# Swaps in a nanobody against a Clostridium ATP-binding protein

The target is an ATP-binding protein from Clostridium.

Target sequence: MIQLFFNQRGAGKSKNLVKLANEEIEKSKGSIIFIDNDNKRMLQLNKKVRLIPMDNYCVKSYDQFYGFLQGIISRDYDVESIYIDSIANILDDIKLEDLENYLKKIELMSRELNVNVFVTIHGDVKIMPENIKKYVA

Starting nanobody sequence (both chains are numbered sequentially): QVQLVESGGGLVQAGGTLKLSCAASGSTISGQNVAWYRQAPGKQRELVASIFRSGLPVYADSVKGRFTISKDNAENTLYLRMNSLKPEDTAVYYCKADIRRGRSAYEYWGQGTQVTVSS

A model of the two together, with the target as the first chain:
Amino acid sequence: MIQLFFNQRGAGKSKNLVKLANEEIEKSKGSIIFIDNDNKRMLQLNKKVRLIPMDNYCVKSYDQFYGFLQGIISRDYDVESIYIDSIANILDDIKLEDLENYLKKIELMSRELNVNVFVTIHGDVKIMPENIKKYVA
Amino acid sequence: QVQLVESGGGLVQAGGTLKLSCAASGSTISGQNVAWYRQAPGKQRELVASIFRSGLPVYADSVKGRFTISKDNAENTLYLRMNSLKPEDTAVYYCKADIRRGRSAYEYWGQGTQVTVSS
Repeated sequence: MIQLFFNQRGAGKSKNLVKLANEEIEKSKGSIIFIDNDNKRMLQLNKKVRLIPMDNYCVKSYDQFYGFLQGIISRDYDVESIYIDSIANILDDIKLEDLENYLKKIELMSRELNVNVFVTIHGDVKIMPENIKKYVA
Repeated sequence: QVQLVESGGGLVQAGGTLKLSCAASGSTISGQNVAWYRQAPGKQRELVASIFRSGLPVYADSVKGRFTISKDNAENTLYLRMNSLKPEDTAVYYCKADIRRGRSAYEYWGQGTQVTVSS
């Protein structure tokens, strides 16, 4: 299953993926992976959560990121969930018009590999594409 | 065949409480992602609450603190306890489960149960 959290500018505290990942690691029998652009969240995450700072890797396109996710899962068959904080900060040139196609591919991977995916994006809710609202919490 | 059957809907006054049930058959919901969605007339179906297979609950902001999702694996049943109901909660409520069949998980939906909250 894929779950999208839309973080609106000026909405106070955003959907907090760190809190969710820390809660899930206490319940999960499998691995919890947290993907961010850097390692600044290392002190906020439970030490059992695997933080992957994308700044350490040459991943800038969606296709590279999709392959990277599959590579992570192929190395750890016990992956329960992947948390992706601010996917727009990780990828160059992500376009809102292509976002549904990206989320559909991740959803298919999620179903085939039995891995739940939690994603945040930032933006104005008034311009949110209607075709992605089905993923929003 | 996997079937999801909702019950417990009805008419209730604002501030009231309802408990919805979703009885699953043809597969277990233990170890599966399960959720409640709702759809008001003329609106898109929206998430109300989910339990992921790890046991992690997620709630829509509009229902946090008022609604509680739970499941009973022994009874193979998903629940939604709805407290402090508002007219805005009026909708058809749907149960959803992601059930693994072979290598892939498939979505299954119930028929829905009507909840009507009067002023």

All structures, and all judgments of whether a swap strengthens, weakens or maintains binding, are computed rather than measured.

1. The first mutant combines Gly55Ala and Val58Gly in the binder's CDR2 loop. Gly55 grazes target Lys27, and Val58 rests against target Phe5. The pair comes out far behind in the prediction, so the starting design remains the parent sequence. No reliable bound structure emerges. Removing the valine side chain may leave a gap beside Phe5, while alanine may restrict a backbone turn that glycine allows.

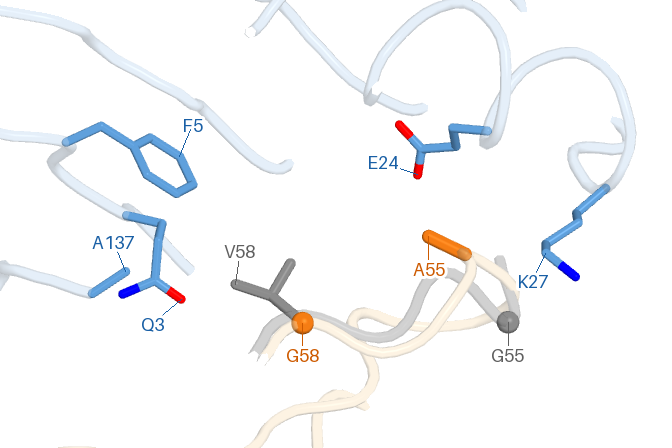
Gly55Ala and Val58Gly overlaid on the parent pose near target Phe5 and Lys27, with old side chains gray, new ones orange and target residues blue. Throughout, dashed lines are the polar contacts of just the one model drawn; only those that persist from model to model count as bonds in the text.

2. Arg53Gly and Leu56Arg also lie in CDR2. Arg53 forms a salt bridge with target Glu80 and hydrogen bonds to target Asn114, including its backbone. Leu56 lies against target Glu23, Glu24 and Phe118. These swaps are predicted to be very damaging and are dropped. The mutant's placement is uncertain, but glycine cannot replace arginine's side-chain bonds, and a charge at 56 may suit Phe118 poorly despite the nearby glutamates.

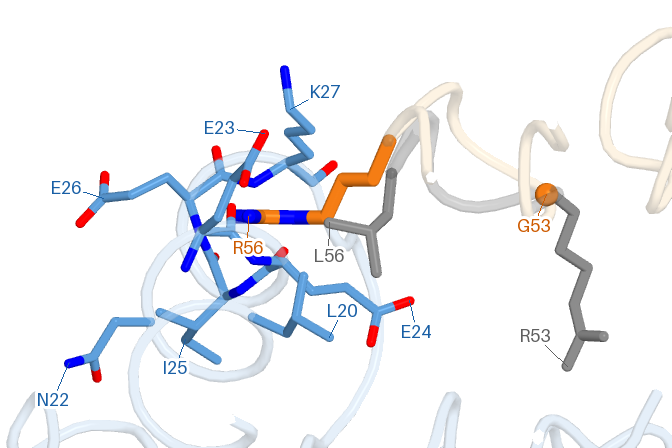
Arg53Gly and Leu56Arg overlaid on the parent pose, with target Glu23, Glu24 and Lys27.

3. Next come Phe52Tyr and Arg53Asp. In CDR2, Phe52 sits against target Met1, Gln3, Asn116 and Phe118, while Arg53 pairs with target Glu80. The combination is expected to hurt badly, and the parent sequence stays. No dependable pose is found. Aspartate would put a negative charge near Glu80, a plausible cause, though tyrosine's hydroxyl could also crowd the site.

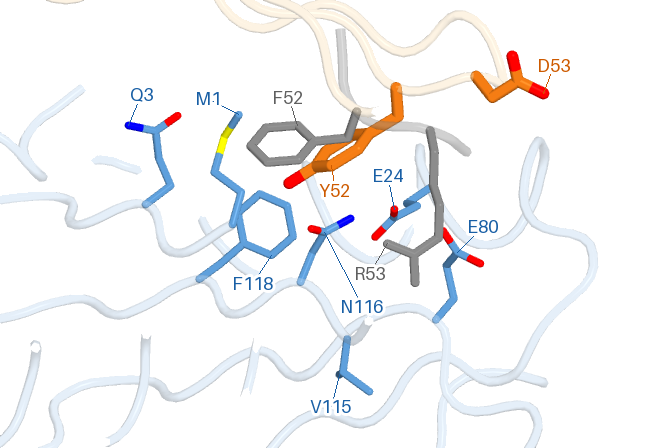
Phe52Tyr and Arg53Asp overlaid on the parent pose, with target Gln3, Glu80 and Phe118.

4. Arg53Asn and Leu56Thr replace the binder residues that meet target Glu80 and Asn114, and target Glu23, Glu24 and Phe118, respectively. This mutant falls well behind in the prediction and is set aside. Its binding mode is unresolved. Both new side chains are shorter and may fail to reach the old partners, and neutral asparagine cannot form a salt bridge.

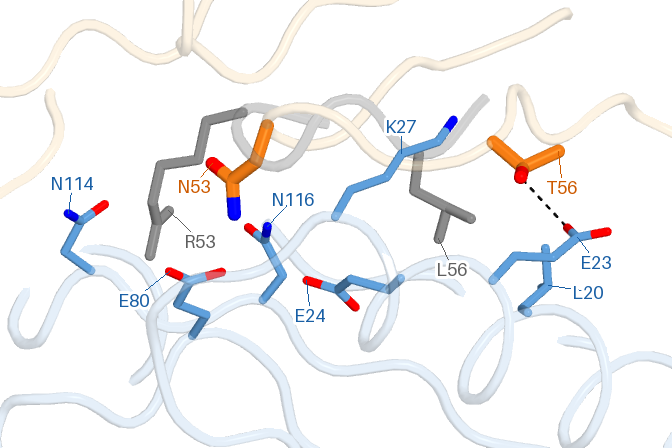
Arg53Asn and Leu56Thr with target Glu23, Glu24, Glu80 and Asn114.

5. Arg53Tyr and Leu56Lys again alter the binder's salt bridge to target Glu80 and its packing on target Phe118. Together they are predicted to be highly harmful, leaving the parent sequence unchanged. The model cannot place this mutant with confidence. Moving the positive charge from 53 to 56 may cost both a well-placed ion pair and a nonpolar contact.

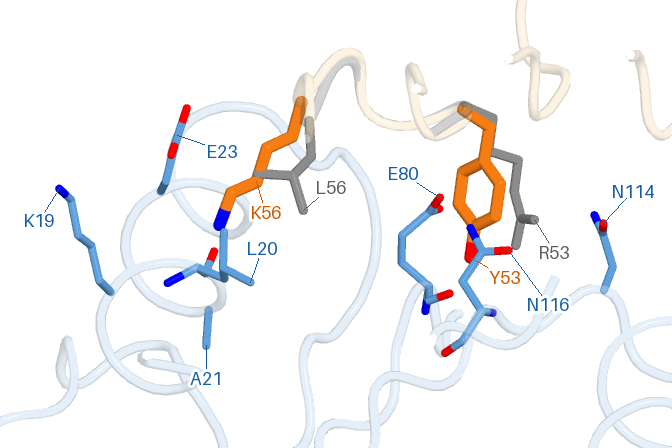
Arg53Tyr and Leu56Lys overlaid on the parent pose, with target Glu23, Glu80 and Asn114.

6. Phe52Trp enlarges the binder ring that touches target Met1, Gln3, Asn116 and Phe118, and Arg53Gln neutralizes the partner of target Glu80 and Asn114. The prediction puts this mutant far behind, and it is not kept. The binder shifts position. Trp52 retains Met1, Gln3 and Phe118 but exchanges Asn116 for target Glu24 and Tyr83, while Gln53 keeps only a hydrogen bond to Asn114. Binder Ser54 loses its packing on target Ser28 and Glu80, and binder Leu56 leaves Phe118. The larger ring, the missing salt bridge or both probably unseat CDR2.

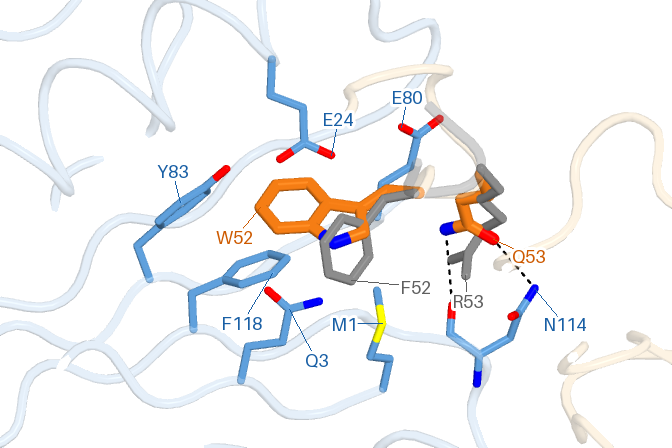
Phe52Trp and Arg53Gln with target Glu24, Glu80, Tyr83, Asn114 and Phe118.

7. This mutant pairs Ser50Gly in CDR2 with Ala105Asp in CDR3. Ser50 only brushes target Gln3, and Ala105 makes a backbone-to-backbone hydrogen bond with target Arg111. The swaps are expected to hurt considerably and are discarded. No convincing complex results. Aspartate could in principle keep the backbone bond, so the old contacts offer no clear explanation.

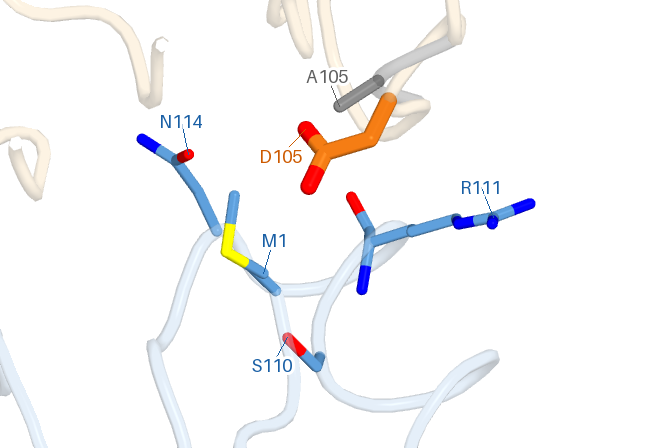
Ala105Asp overlaid on the parent pose, with target Ser110, Arg111 and Asn114.

8. Asp98Ala and Ser104Ala each remove a polar group from CDR3. Asp98 lightly touches target Met1, and Ser104 skims target Arg111 and Glu112. The pair is predicted to be severely damaging, so the parent sequence stands. The pose is uncertain. Such faint contacts do not account for the loss, which might instead reflect a change in loop shape.

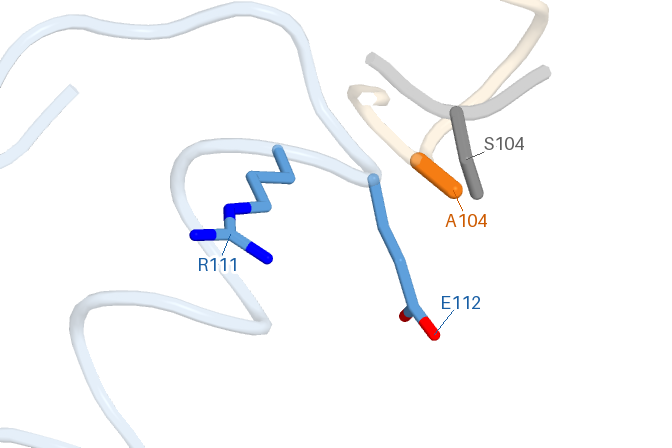
Ser104Ala overlaid on the parent pose, with target Arg111 and Glu112.

9. Asn33Met in CDR1 accompanies Gly55Tyr in CDR2. Asn33 lies against target Met1 and hydrogen bonds to target Asn116, while Gly55 just reaches target Lys27. The mutant trails by a wide margin in the prediction and is dropped. It has no reliable placement. Methionine lacks the amide that bonds to Asn116, and a ring at 55 may crowd the target or strain the turn.

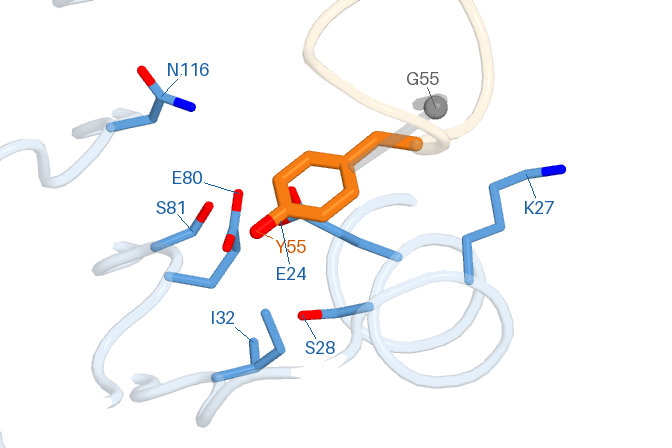
Gly55Tyr overlaid on the parent pose, with target Glu24, Lys27 and Ser28.

10. Leu56Arg returns, now with Arg100Ser in CDR3. Leu56 covers target Glu23, Glu24 and Phe118, and Arg100 hydrogen bonds to target Asn114 and the backbone of target Arg111. The combination is predicted to be very harmful and goes no further. No bound arrangement is well supported. Serine is probably too short for arginine's bonds, but the charge at 56 is an equally possible cause.

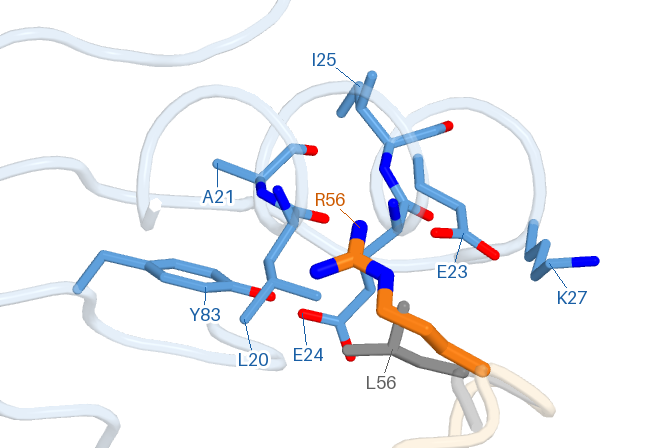
Leu56Arg overlaid on the parent pose, with target Leu20, Glu23, Glu24 and Tyr83.

11. Leu56Tyr and Ala105Tyr add aromatic rings to the binder. Leu56 fits against target Glu23, Glu24 and Phe118, while Ala105 bonds through its backbone to target Arg111. A large setback is predicted, and the parent sequence is retained. The complex cannot be modelled confidently. Either ring may be too bulky for a position so close to the target.

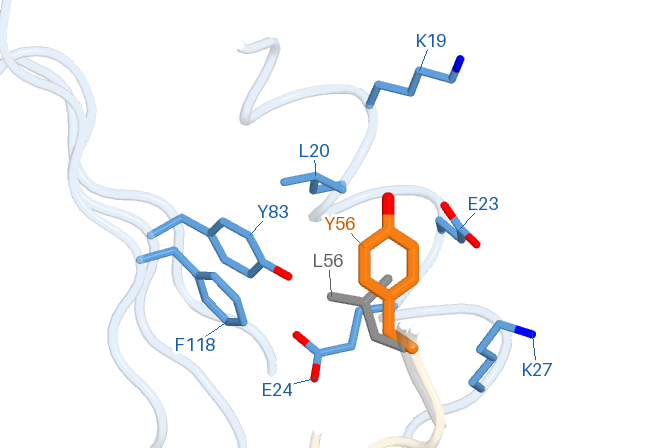
Leu56Tyr overlaid on the parent pose, with target Glu23, Glu24 and Phe118.

12. Asn33His and Asp98Met change binder residues that both touch target Met1, Asp98 only faintly. Asn33 also bonds to target Asn116. These swaps are expected to hurt greatly and are not adopted. The binding mode is unclear. Histidine can hydrogen bond, but perhaps not with asparagine's geometry, and methionine removes a charge that may organize CDR3.

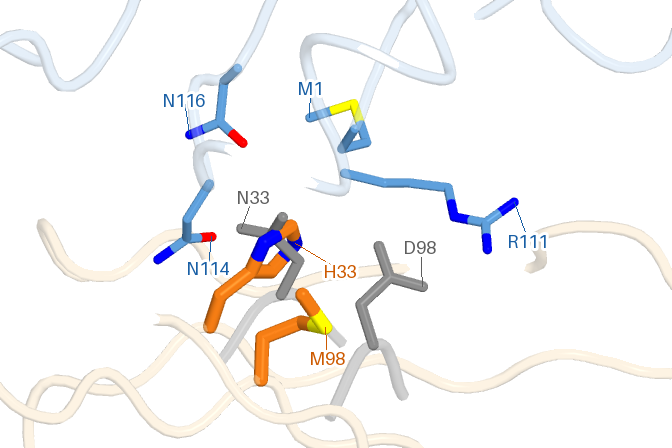
Asn33His and Asp98Met with target Met1, Asn114 and Asn116.

13. Leu56Met and Asp98Leu place nonpolar side chains where the binder's leucine meets target Glu23, Glu24 and Phe118 and its aspartate grazes target Met1. The mutant comes out far behind in the prediction and is discarded, with no trustworthy pose. Methionine is a mild replacement for leucine, which casts suspicion on the loss of Asp98, although neither swap is tested alone.

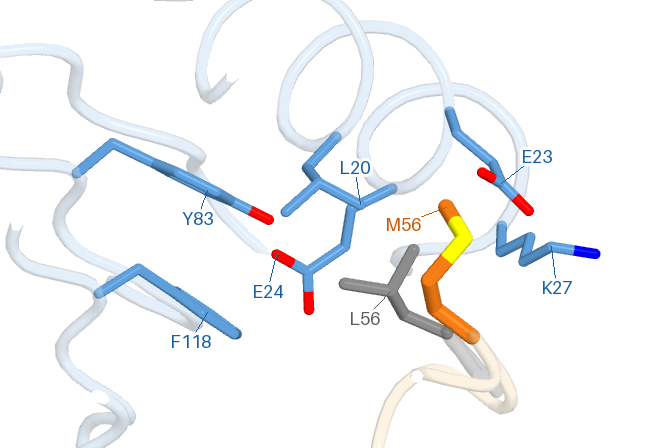
Leu56Met overlaid on the parent pose, with target Glu23, Glu24 and Phe118.

14. Phe52His comes with Asp98Val. Binder Phe52 nestles among target Met1, Gln3, Asn116 and Phe118, whereas Asp98 has only its light touch on Met1. The pair is predicted to be strongly damaging, so the parent sequence holds. Its position on the target is unresolved. A smaller, more polar ring may fill the site poorly, and valine cannot make any polar bonds that aspartate supplies within the binder.

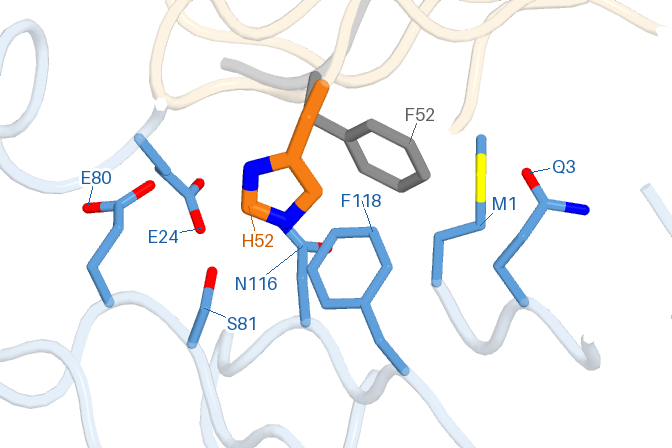
Phe52His overlaid on the parent pose, with target Met1, Gln3, Asn116 and Phe118.

15. Asn33Gly and Ser104Thr affect CDR1 and CDR3. Asn33 contacts target Met1 and Asn116, and Ser104 brushes target Arg111 and Glu112. The prediction leaves this mutant a long way behind, and it is dropped. No dependable structure emerges. Glycine gives up the side-chain bond to Asn116, while branched threonine may limit how CDR3 bends.

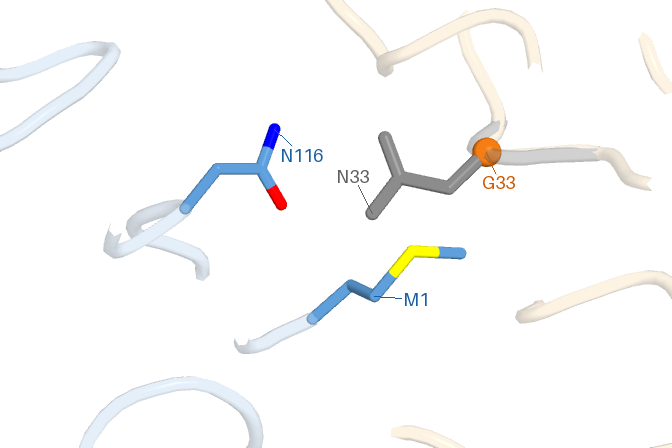
Asn33Gly overlaid on the parent pose, with target Met1 and Asn116.

16. Arg53Leu and Leu56Gln make one binder position nonpolar and the other polar. Arg53 bonds to target Glu80 and Asn114, and Leu56 lies against target Glu23, Glu24 and Phe118. The swaps are expected to hurt substantially and are left out. The pose is again uncertain. Leucine's side chain can make none of arginine's polar bonds, and glutamine is probably a poorer neighbor for Phe118.

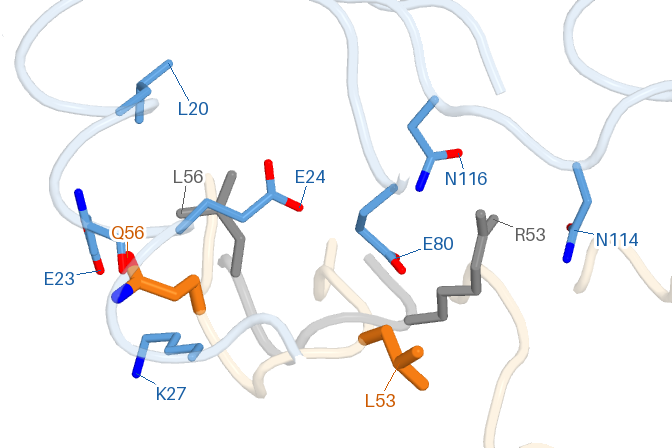
Arg53Leu and Leu56Gln overlaid on the parent pose, with target Glu23, Glu24, Glu80 and Asn114.

17. Ser104Gly and Tyr106Glu both lie in CDR3. Ser104 skims target Arg111 and Glu112, and Tyr106 has no consistent target contact. This mutant comes out ahead in the prediction and becomes the parent sequence. Gly104 lightly touches the same residues plus target Leu113 and Asn114, while Glu106 also makes no lasting contact. Elsewhere, binder Arg103 gains a hydrogen bond to the backbone of target Ile73. Binder Leu47 now rests on target Gln3 and binder Ser50 hydrogen bonds to it, though binder Arg100 stops packing on Asn114. Glycine may let the loop settle in a way that alanine and threonine would not, but Glu106 could also contribute indirectly.

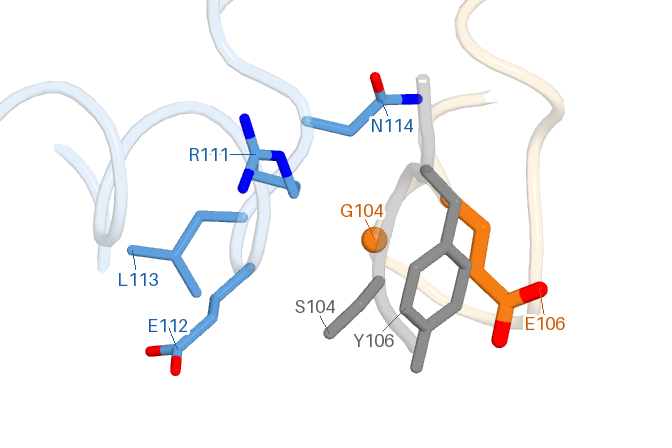
Ser104Gly and Tyr106Glu with target Arg111, Glu112, Leu113 and Asn114.

18. Pro57Ile and Val58Asn change CDR2 in this parent sequence. Pro57 grazes target Glu23, and Val58 lies against target Gln3 and Phe5. The pair is predicted to be advantageous and is carried forward. Asn58 hydrogen bonds to Gln3 and target Lys15, Ile57 has no consistent target contact, and binder Asn33 loses its packing on target Met1. An amide probably suits these polar neighbors better than valine, offering bonds that glycine could not. Removing proline may also relax the backbone, so the credit cannot be assigned to one swap.

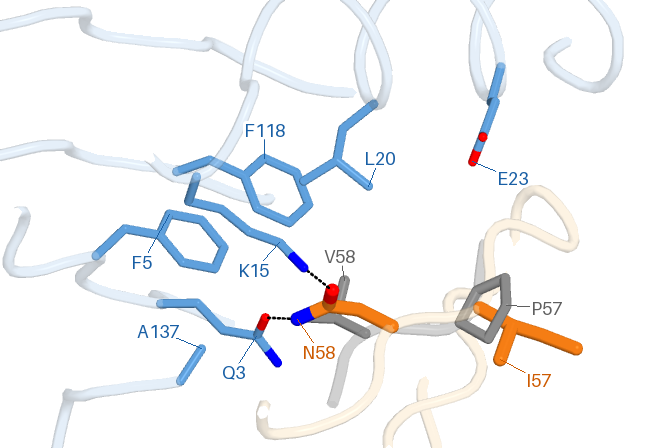
Pro57Ile and Val58Asn with target Gln3, Phe5, Lys15 and Glu23.

The best design overall carries Pro57Ile, Val58Asn, Ser104Gly and Tyr106Glu. It comes out far ahead of the starting nanobody in the prediction, with a confidently modelled interface.

Final sequence: QVQLVESGGGLVQAGGTLKLSCAASGSTISGQNVAWYRQAPGKQRELVASIFRSGLINYADSVKGRFTISKDNAENTLYLRMNSLKPEDTAVYYCKADIRRGRGAEEYWGQGTQVTVSS

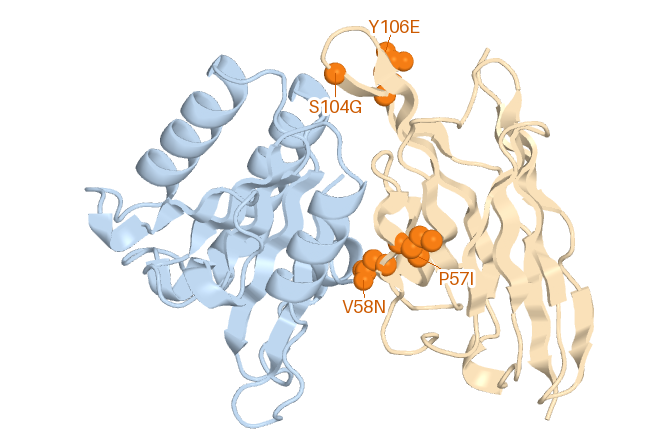
The whole final complex, with the target pale blue, the binder pale orange and side chains that differ from the start as orange spheres.

Against this target, the predictions favor a largely preserved CDR2. Binder position 52 suits phenylalanine against target Met1, Gln3, Asn116 and Phe118. Position 53 suits a long, positive hydrogen-bond donor for target Glu80 and Asn114. Small, polar Ser54 bonds to target Glu24, and position 56 suits leucine against target Glu23, Glu24 and Phe118. Around this core, the favored design uses short polar side chains: binder Asn33 for target Asn116, Ser50 for target Gln3, and Asn58 for target Gln3 and Lys15. Framework Leu47 adds packing on target Gln3 and Ala137.

In CDR3, the predictions favor Gly104 together with Glu106. Binder Arg103 reaches the backbone of target Ile73 and lies against target Tyr77 and Leu113. Target Arg111 takes a backbone hydrogen bond from binder Ala105 and a salt bridge from binder Glu107.

The predictions argue against removing the positive charge at binder position 53, changing the ring at 52, putting charged or polar groups at 56, or enlarging Gly55 or Ala105. Replacing Asn33 or Asp98 also fares poorly, although Asp98 hardly touches the target. Because every mutant pairs two swaps, these cautions rest on combinations and remain inferences for any single position.